# Shaping a nanobody to the surface of Gp63

The nanobody in this study covers a patch of Gp63, from Naesvirus, formed by the start of the chain, the first helix, and the end of another helix with its adjoining loop. Exposed hydrophobic side chains lie there among charged ones.

Target sequence: MSFAIQLIKARNARAWSAPELSRRAGVRHSLIYDFEADKRLPNLKTLLRLADALGVTLDWLCGRSSE

Starting nanobody: EVQLVESGGGQVETGGSLRLSCQASGSTFTITAMAWFRQRPGKEREFVATIDNKNGETTYGSSVKGRFTISRDNAKSTVYLQMNSLKPEDTAVYYCYAALRNGKSWGQGTQVTVSS

Backbone model:
């Protein structure tokens, strides 16, 4: 499962806009757009911030647990 | 080793409808999800819709929710995007996308033009 797709799913499950996720995770919203367009992947620090804000495990967010 | 071929693009008037198709071939058993993205003139590529291959769960971008429907034909490895109530701002190149166990695949894109 793609990180981009999992990020989109998690954000939409919380009914958050991309700017709202940006605020809650402390991640620039330009990076949120890049991640969701599958243009690049986050570094570890950013990944942890996203998982914590969204309340999901790293395995799920990276697409490992859905297998 | 998954190839994606989009079809169904074209020109339509505001308020009209189009149905896009994307047929997957190759190692299609590795597909975990199918999606549509689009790139509007002068804009970055953006998410439109996705469907999970295991449970069929769908997710939509906020600008298309309620107007677009993603669906799939399990027997034919084909995903569709039904686009209703089209607006000029829906004008874009639409890309099919497959998430794989070990990677991803992009289609070549199909142009959709909505005239006023």
């Amino acid at each position: 499962m793609s990180f981009a797709i999992q990020l989109i799913k998690a954000r939409n499950a919380r009914a958050w806009s991309a700017p709202e996720l940006s605020r809650r995770a402390g991640v620039r919203h330009s990076l949120i757009y890049d991640f969701e367009a599958d243009k690049r992947l986050p570094n570890l620090k950013t990944l942890l911030r996203l998982a914590d804000a969204l309340g999901v495990t790293l395995d799920w967010l990276c697409g490992r647990s859905s297998e | 080793e998954v190839q994606l071929v989009e079809s169904g693009g074209g020109q339509v008037e505001t308020g009209g409808s189009l149905r896009l198709s994307c047929q997957a071939s190759g190692s299609t058993f590795t597909i975990t999800a199918m999606a549509w993205f689009r790139q509007r003139p002068g804009k970055e590529r953006e998410f439109v819709a996705t469907i999970d291959n295991k449970n069929g769960e769908t997710t939509y971008g906020s600008s298309v929710k309620g107007r677009f429907t993603i669906s799939r034909d399990n027997a034919k490895s084909t995903v569709y995007l039904q686009m209703n109530s089209l607006k000029p701002e829906d004008t874009a190149v639409y890309y099919c996308y497959a998430a794989l166990r070990n990677g991803k695949s992009w289609g070549q894109g199909t142009q959709v033009t909505v005239s006023s």

Residues are numbered sequentially along each chain, not by an antibody scheme. All structures and effects on binding are computed, so they are plausible estimates rather than measurements. Each mutant is made from the best design so far and compared with it.

## 1. Thr32 to Gln, Tyr97 to Glu

Binder Thr32, in CDR1, rests against target Met1. Tyr97, in CDR3, lies against target Ser2, Ile5 and Asp38, hydrogen bonding to the serine and aspartate.

Predicted affinity decreases, and the mutant cannot be placed reliably. Glutamate might be repelled by Asp38, but the two mutations cannot be separated.

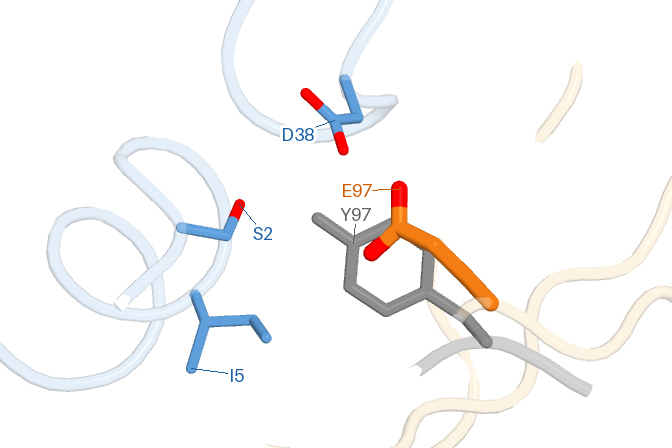
Tyr97 to Glu near target Ser2, Ile5 and Asp38, with the old side chain gray, the new one orange and target residues blue. In every panel, a dashed line is a polar contact in that particular model; only those that persist from model to model count as bonds in the text.

## 2. Thr50 to Val, Asp52 to Tyr, Tyr97 to Asp

In CDR2, Thr50 grazes target Ile5 and Asp52 forms a salt bridge with target Lys9. Tyr97 spans target Ser2, Ile5 and Asp38.

The calculation strongly disfavors this mutant and leaves its position uncertain. Losing the salt bridge or the ring at 97 could each contribute.

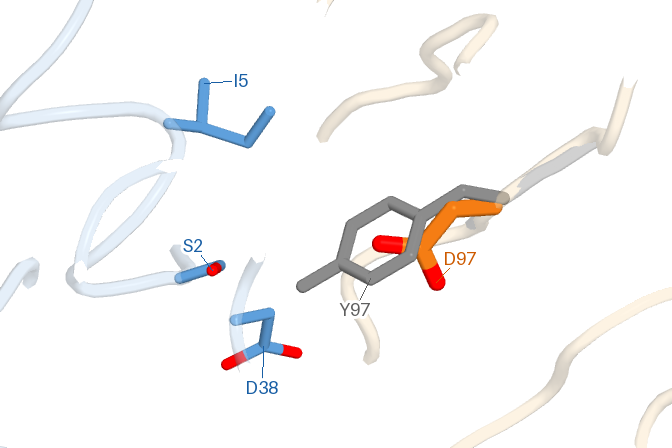
Tyr97 to Asp near target Ser2, Ile5 and Asp38, with the mutant superimposed on the earlier design's pose.

## 3. Tyr97 to Ser

This mutation keeps a hydroxyl but removes the ring lying against target Ser2, Ile5 and Asp38.

It is predicted to impair binding severely, and no dependable binding mode emerges. Here the loss belongs to position 97 alone. Serine is probably too short to fill the space or deliver its hydroxyl to the same partners.

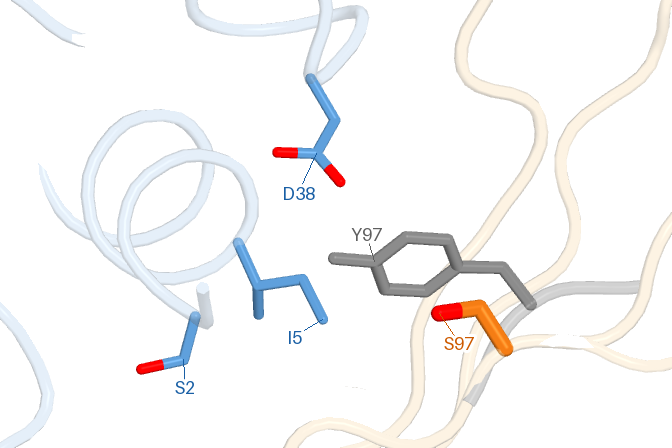
Tyr97 to Ser near target Ser2, Ile5 and Asp38.

## 4. Asp52 to Phe, Tyr97 to Met, Arg101 to Tyr

Asp52 pairs with target Lys9, Tyr97 hydrogen bonds to target Ser2 and Asp38, and Arg101 of CDR3 brushes target Glu67.

Predicted affinity decreases sharply, with no trustworthy placement. Methionine offers bulk without a hydroxyl and phenylalanine cannot form a salt bridge, so several causes are possible.

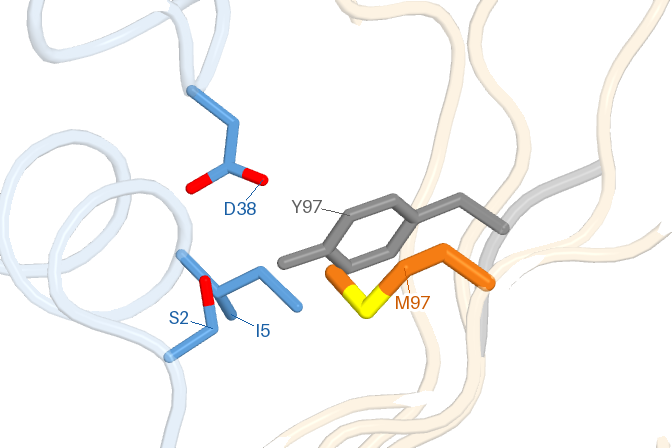
Tyr97 to Met near target Ser2, Ile5 and Asp38.

## 5. Asp52 to Glu

The acid that pairs with target Lys9 grows by one methylene group.

Predicted affinity is essentially unchanged, and the starting design stays. Glu52 keeps the salt bridge and packs against target Met1 and Lys9, while binder Lys104 gains a hydrogen bond to the backbone of target Asp38. Either acid apparently reaches the flexible lysine.

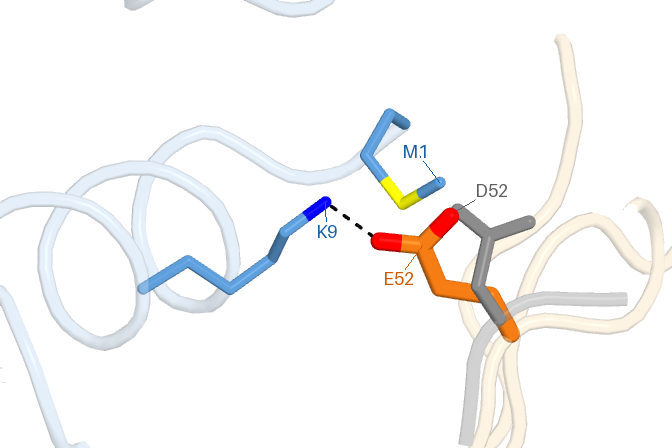
Asp52 to Glu near target Met1 and Lys9.

## 6. Thr50 to Val, Tyr97 to Trp, Leu100 to Gln

Thr50 and Leu100 lightly touch target Ile5 and Met1, respectively. Tyr97 sits against target Ser2, Ile5 and Asp38.

The modelled interface deteriorates greatly, and the contacts become uncertain. Tryptophan is aromatic but differs in size and hydrogen bonding geometry. It may fit poorly, although the other mutations could be responsible.

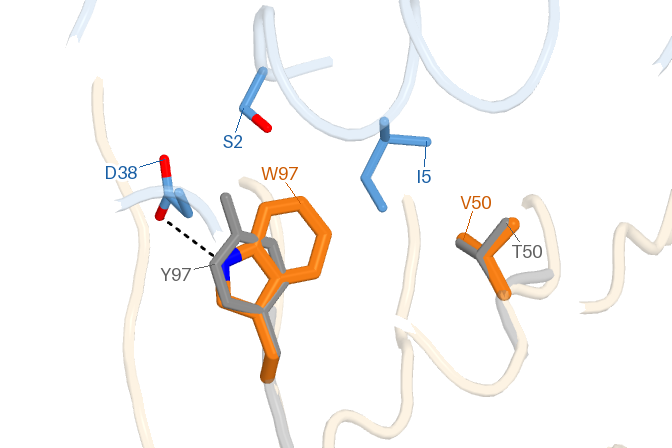
Tyr97 to Trp and Thr50 to Val, with target Ser2, Ile5 and Asp38.

## 7. Asn55 to Asp, Arg101 to Lys, Asn102 to Phe

Neither Asn55, in CDR2, nor Asn102, in CDR3, touches the target consistently. Arg101 just reaches target Glu67.

The calculation shows no clear preference, and the mutations are not kept. Lys101 grazes target Met1, while Asp55 and Phe102 find no steady partner. These positions seem peripheral.

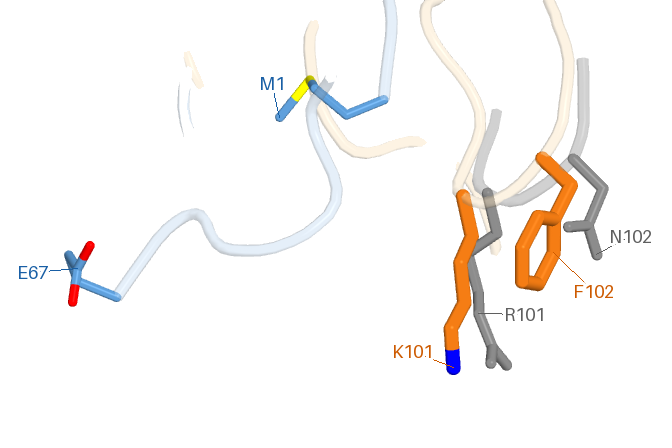
Arg101 to Lys and Asn102 to Phe, with target Met1 and Glu67.

## 8. Asp52 to Glu, Lys54 to Pro, Tyr97 to Leu

Asp52 pairs with target Lys9, Lys54 skims target Ser66, and Tyr97 contacts target Ser2, Ile5 and Asp38.

This combination is predicted to impair binding greatly and yields no reliable complex. Glu52 was tolerated alone, so suspicion falls on leucine, which lacks tyrosine's ring and hydroxyl, or on proline, which may distort CDR2.

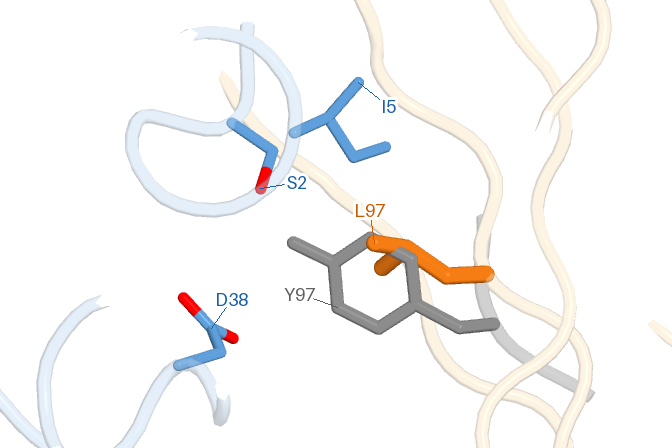
Tyr97 to Leu near target Ser2, Ile5 and Asp38.

## 9. Thr32 to Gly, Thr59 to Asp, Tyr97 to Gln

Thr32 touches target Met1, and Thr59 of CDR2 touches target Asn12. Tyr97 provides packing and hydrogen bonds around target Ser2 and Asp38.

Predicted affinity decreases steeply, and the placement is again doubtful. Glutamine can hydrogen bond but may be no substitute for a rigid ring, though its effect is not isolated.

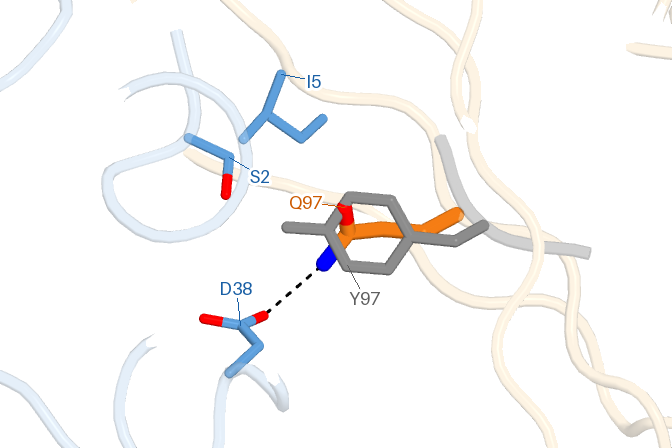
Tyr97 to Gln near target Ser2, Ile5 and Asp38.

## 10. Thr59 to Leu

Thr59 rests on target Asn12, in the first helix.

The modelled interface is about as good as before, so the starting design remains. Leu59 packs against target Ile8, Lys9 and Asn12, and binder Arg45 gains a hydrogen bond to the backbone of target Asp38. The contacts do not explain why this brings no benefit.

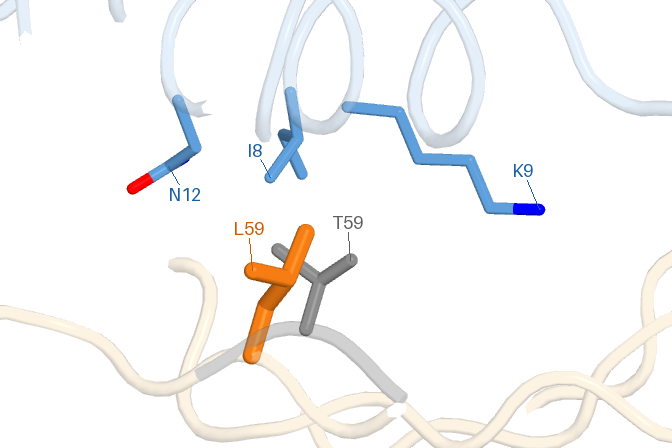
Thr59 to Leu near target Ile8, Lys9 and Asn12.

## 11. Thr50 to Leu

Thr50 faces the first helix, making only glancing contact with target Ile5.

Predicted affinity increases, and this mutant becomes the best design so far. Leu50 packs against target Ile5 and Lys9, probably filling space that threonine leaves open. Elsewhere, binder Phe37 gains contact with target Glu36, while binder Arg45 loses its hydrogen bond to the backbone of target Ala37. Binder Glu44 also comes near the like charge of target Asp34.

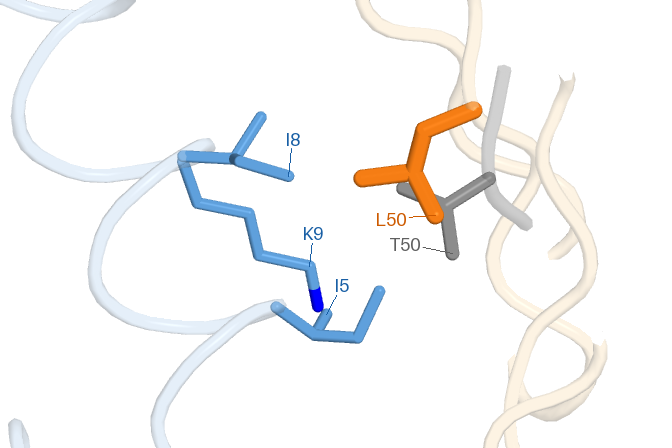
Thr50 to Leu near target Ile5, Ile8 and Lys9.

## 12. Leu50 to Val

Leu50, which lies against target Ile5 and Lys9, gives way to a shorter hydrophobic residue.

The mutation is strongly disfavored by the calculation. Val50 touches Ile5 but not Lys9, and binder Phe37 loses target Glu36. Hydrophobicity seems insufficient without leucine's reach.

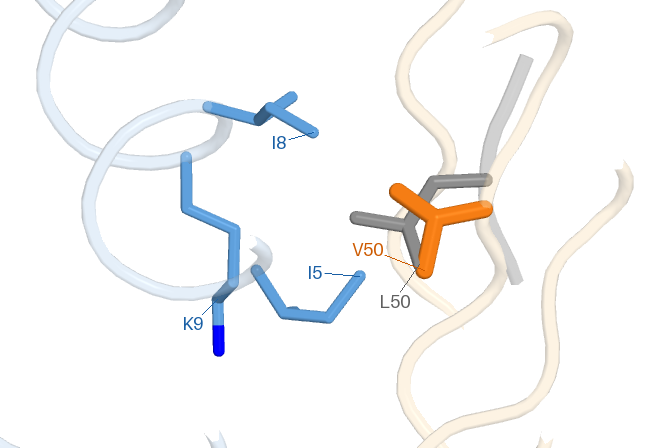
Leu50 to Val near target Ile5, Ile8 and Lys9.

## 13. Thr30 to Ser, Thr32 to Glu, Asn102 to Phe

Thr32 rests on target Met1, whereas Thr30 and Asn102 have no steady target partner.

Together these mutations are predicted to improve binding, and all join Leu50 in the best design so far. Glu32 packs against Met1 and hydrogen bonds to its backbone, while Ser30 and Phe102 make no lasting contact. Binder Phe37 and Leu50 now reach target Ile8. An acid could suit the positively charged amino terminus, making Glu32 a plausible but unproven cause.

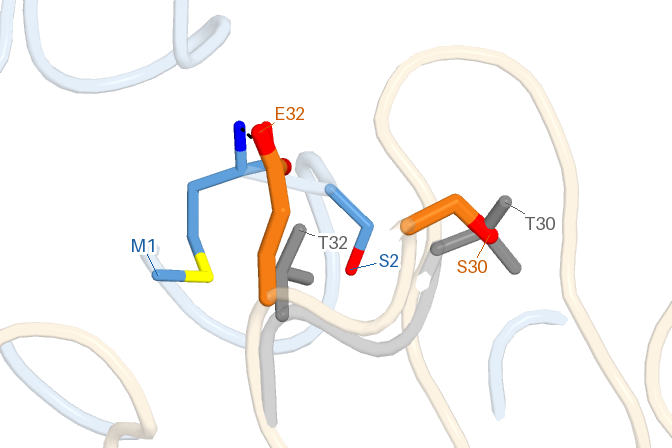
Thr32 to Glu and Thr30 to Ser, with target Met1 and Ser2.

## 14. Leu50 to Thr

Leu50 now contacts target Ile5, Ile8 and Lys9. This mutation restores the original residue.

The modelled interface deteriorates. Thr50 only grazes Ile5, binder Ala33 loses target Ile5, and binder Trp106 loses target Ala37. Leucine may therefore help seat its neighbors too.

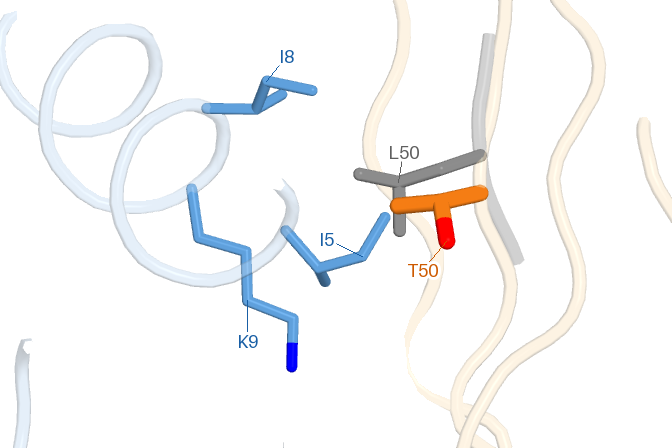
Leu50 to Thr near target Ile5, Ile8 and Lys9.

## 15. Leu50 to Ala

The side chain covering target Ile5, Ile8 and Lys9 is cut to a methyl group.

Predicted affinity decreases greatly. Ala50 retains only Ile5, and binder Phe37 loses target Ile8 and Glu36. Salt bridges form from binder Glu44 and Glu57 to target Lys39 and Lys9, respectively, but apparently cannot replace the lost packing.

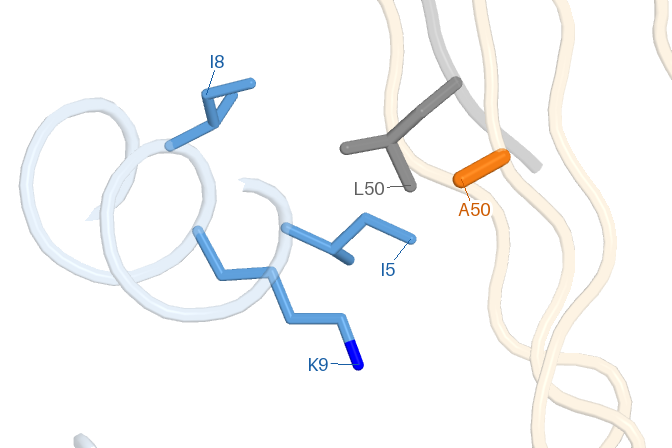
Leu50 to Ala near target Ile5, Ile8 and Lys9.

## 16. Asp52 to Glu, Lys104 to Gly

Asp52 packs against target Lys9 and forms a salt bridge with it. Lys104, in CDR3, lies against target Asp38 and hydrogen bonds to its backbone.

The calculation favors this pair, and both mutations are kept. Glu52 holds the salt bridge and adds contact with target Met1, while Gly104 hydrogen bonds to Asp38 through its own backbone. Binder Ala99 gains target Ile5, although Leu50 loses target Lys9 and Tyr97 loses its hydrogen bond to target Ser2. Glu52 alone was neutral in the starting design, so glycine may help by letting CDR3 settle, but it is never tested alone.

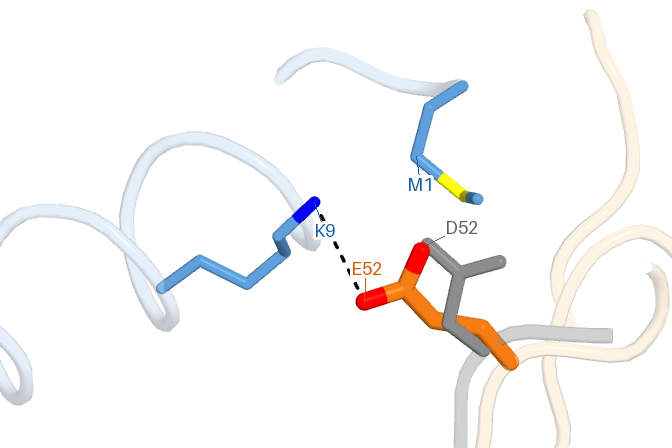
Asp52 to Glu near target Met1 and Lys9.

## What this target wants

Mutant 16 is the best overall, carrying Ser30, Glu32, Leu50, Glu52, Phe102 and Gly104. Its interface is modelled with confidence, and its predicted affinity is far above that of the starting design.

Final nanobody: EVQLVESGGGQVETGGSLRLSCQASGSTFSIEAMAWFRQRPGKEREFVALIENKNGETTYGSSVKGRFTISRDNAKSTVYLQMNSLKPEDTAVYYCYAALRFGGSWGQGTQVTVSS

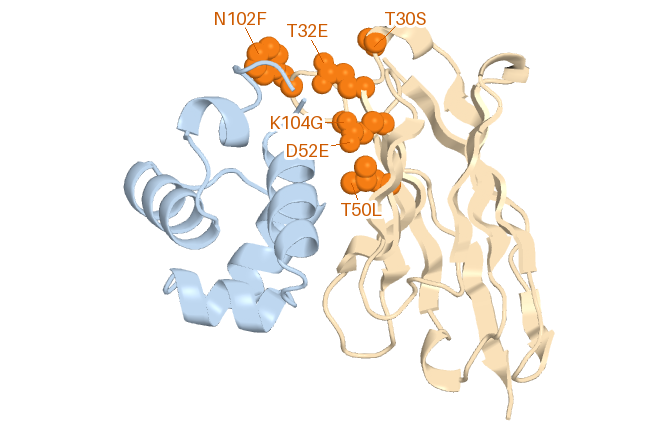
The final complex, with the target pale blue, the binder pale orange and side chains that differ from the start as orange spheres.

The predictions favor hydrophobic cover for target Ile5 and Ile8, above all from leucine at binder position 50, supported by Ala33, Phe37, Phe47 and Ala99. They also favor tyrosine at 97, packing against target Asp38 and hydrogen bonding to it. These two positions have the clearest evidence.

Around them, the favored design has an acid at 52 for target Lys9, glutamate at 32 for the backbone of target Met1, and glycine at 104 beside target Asp38. The benefits of these choices are seen only in combinations.

The calculations argue against shorter side chains at 50 and against replacing Tyr97, since every mutant lacking it fares worse. Extra contacts at the edge, as with Leu59, need not raise predicted affinity.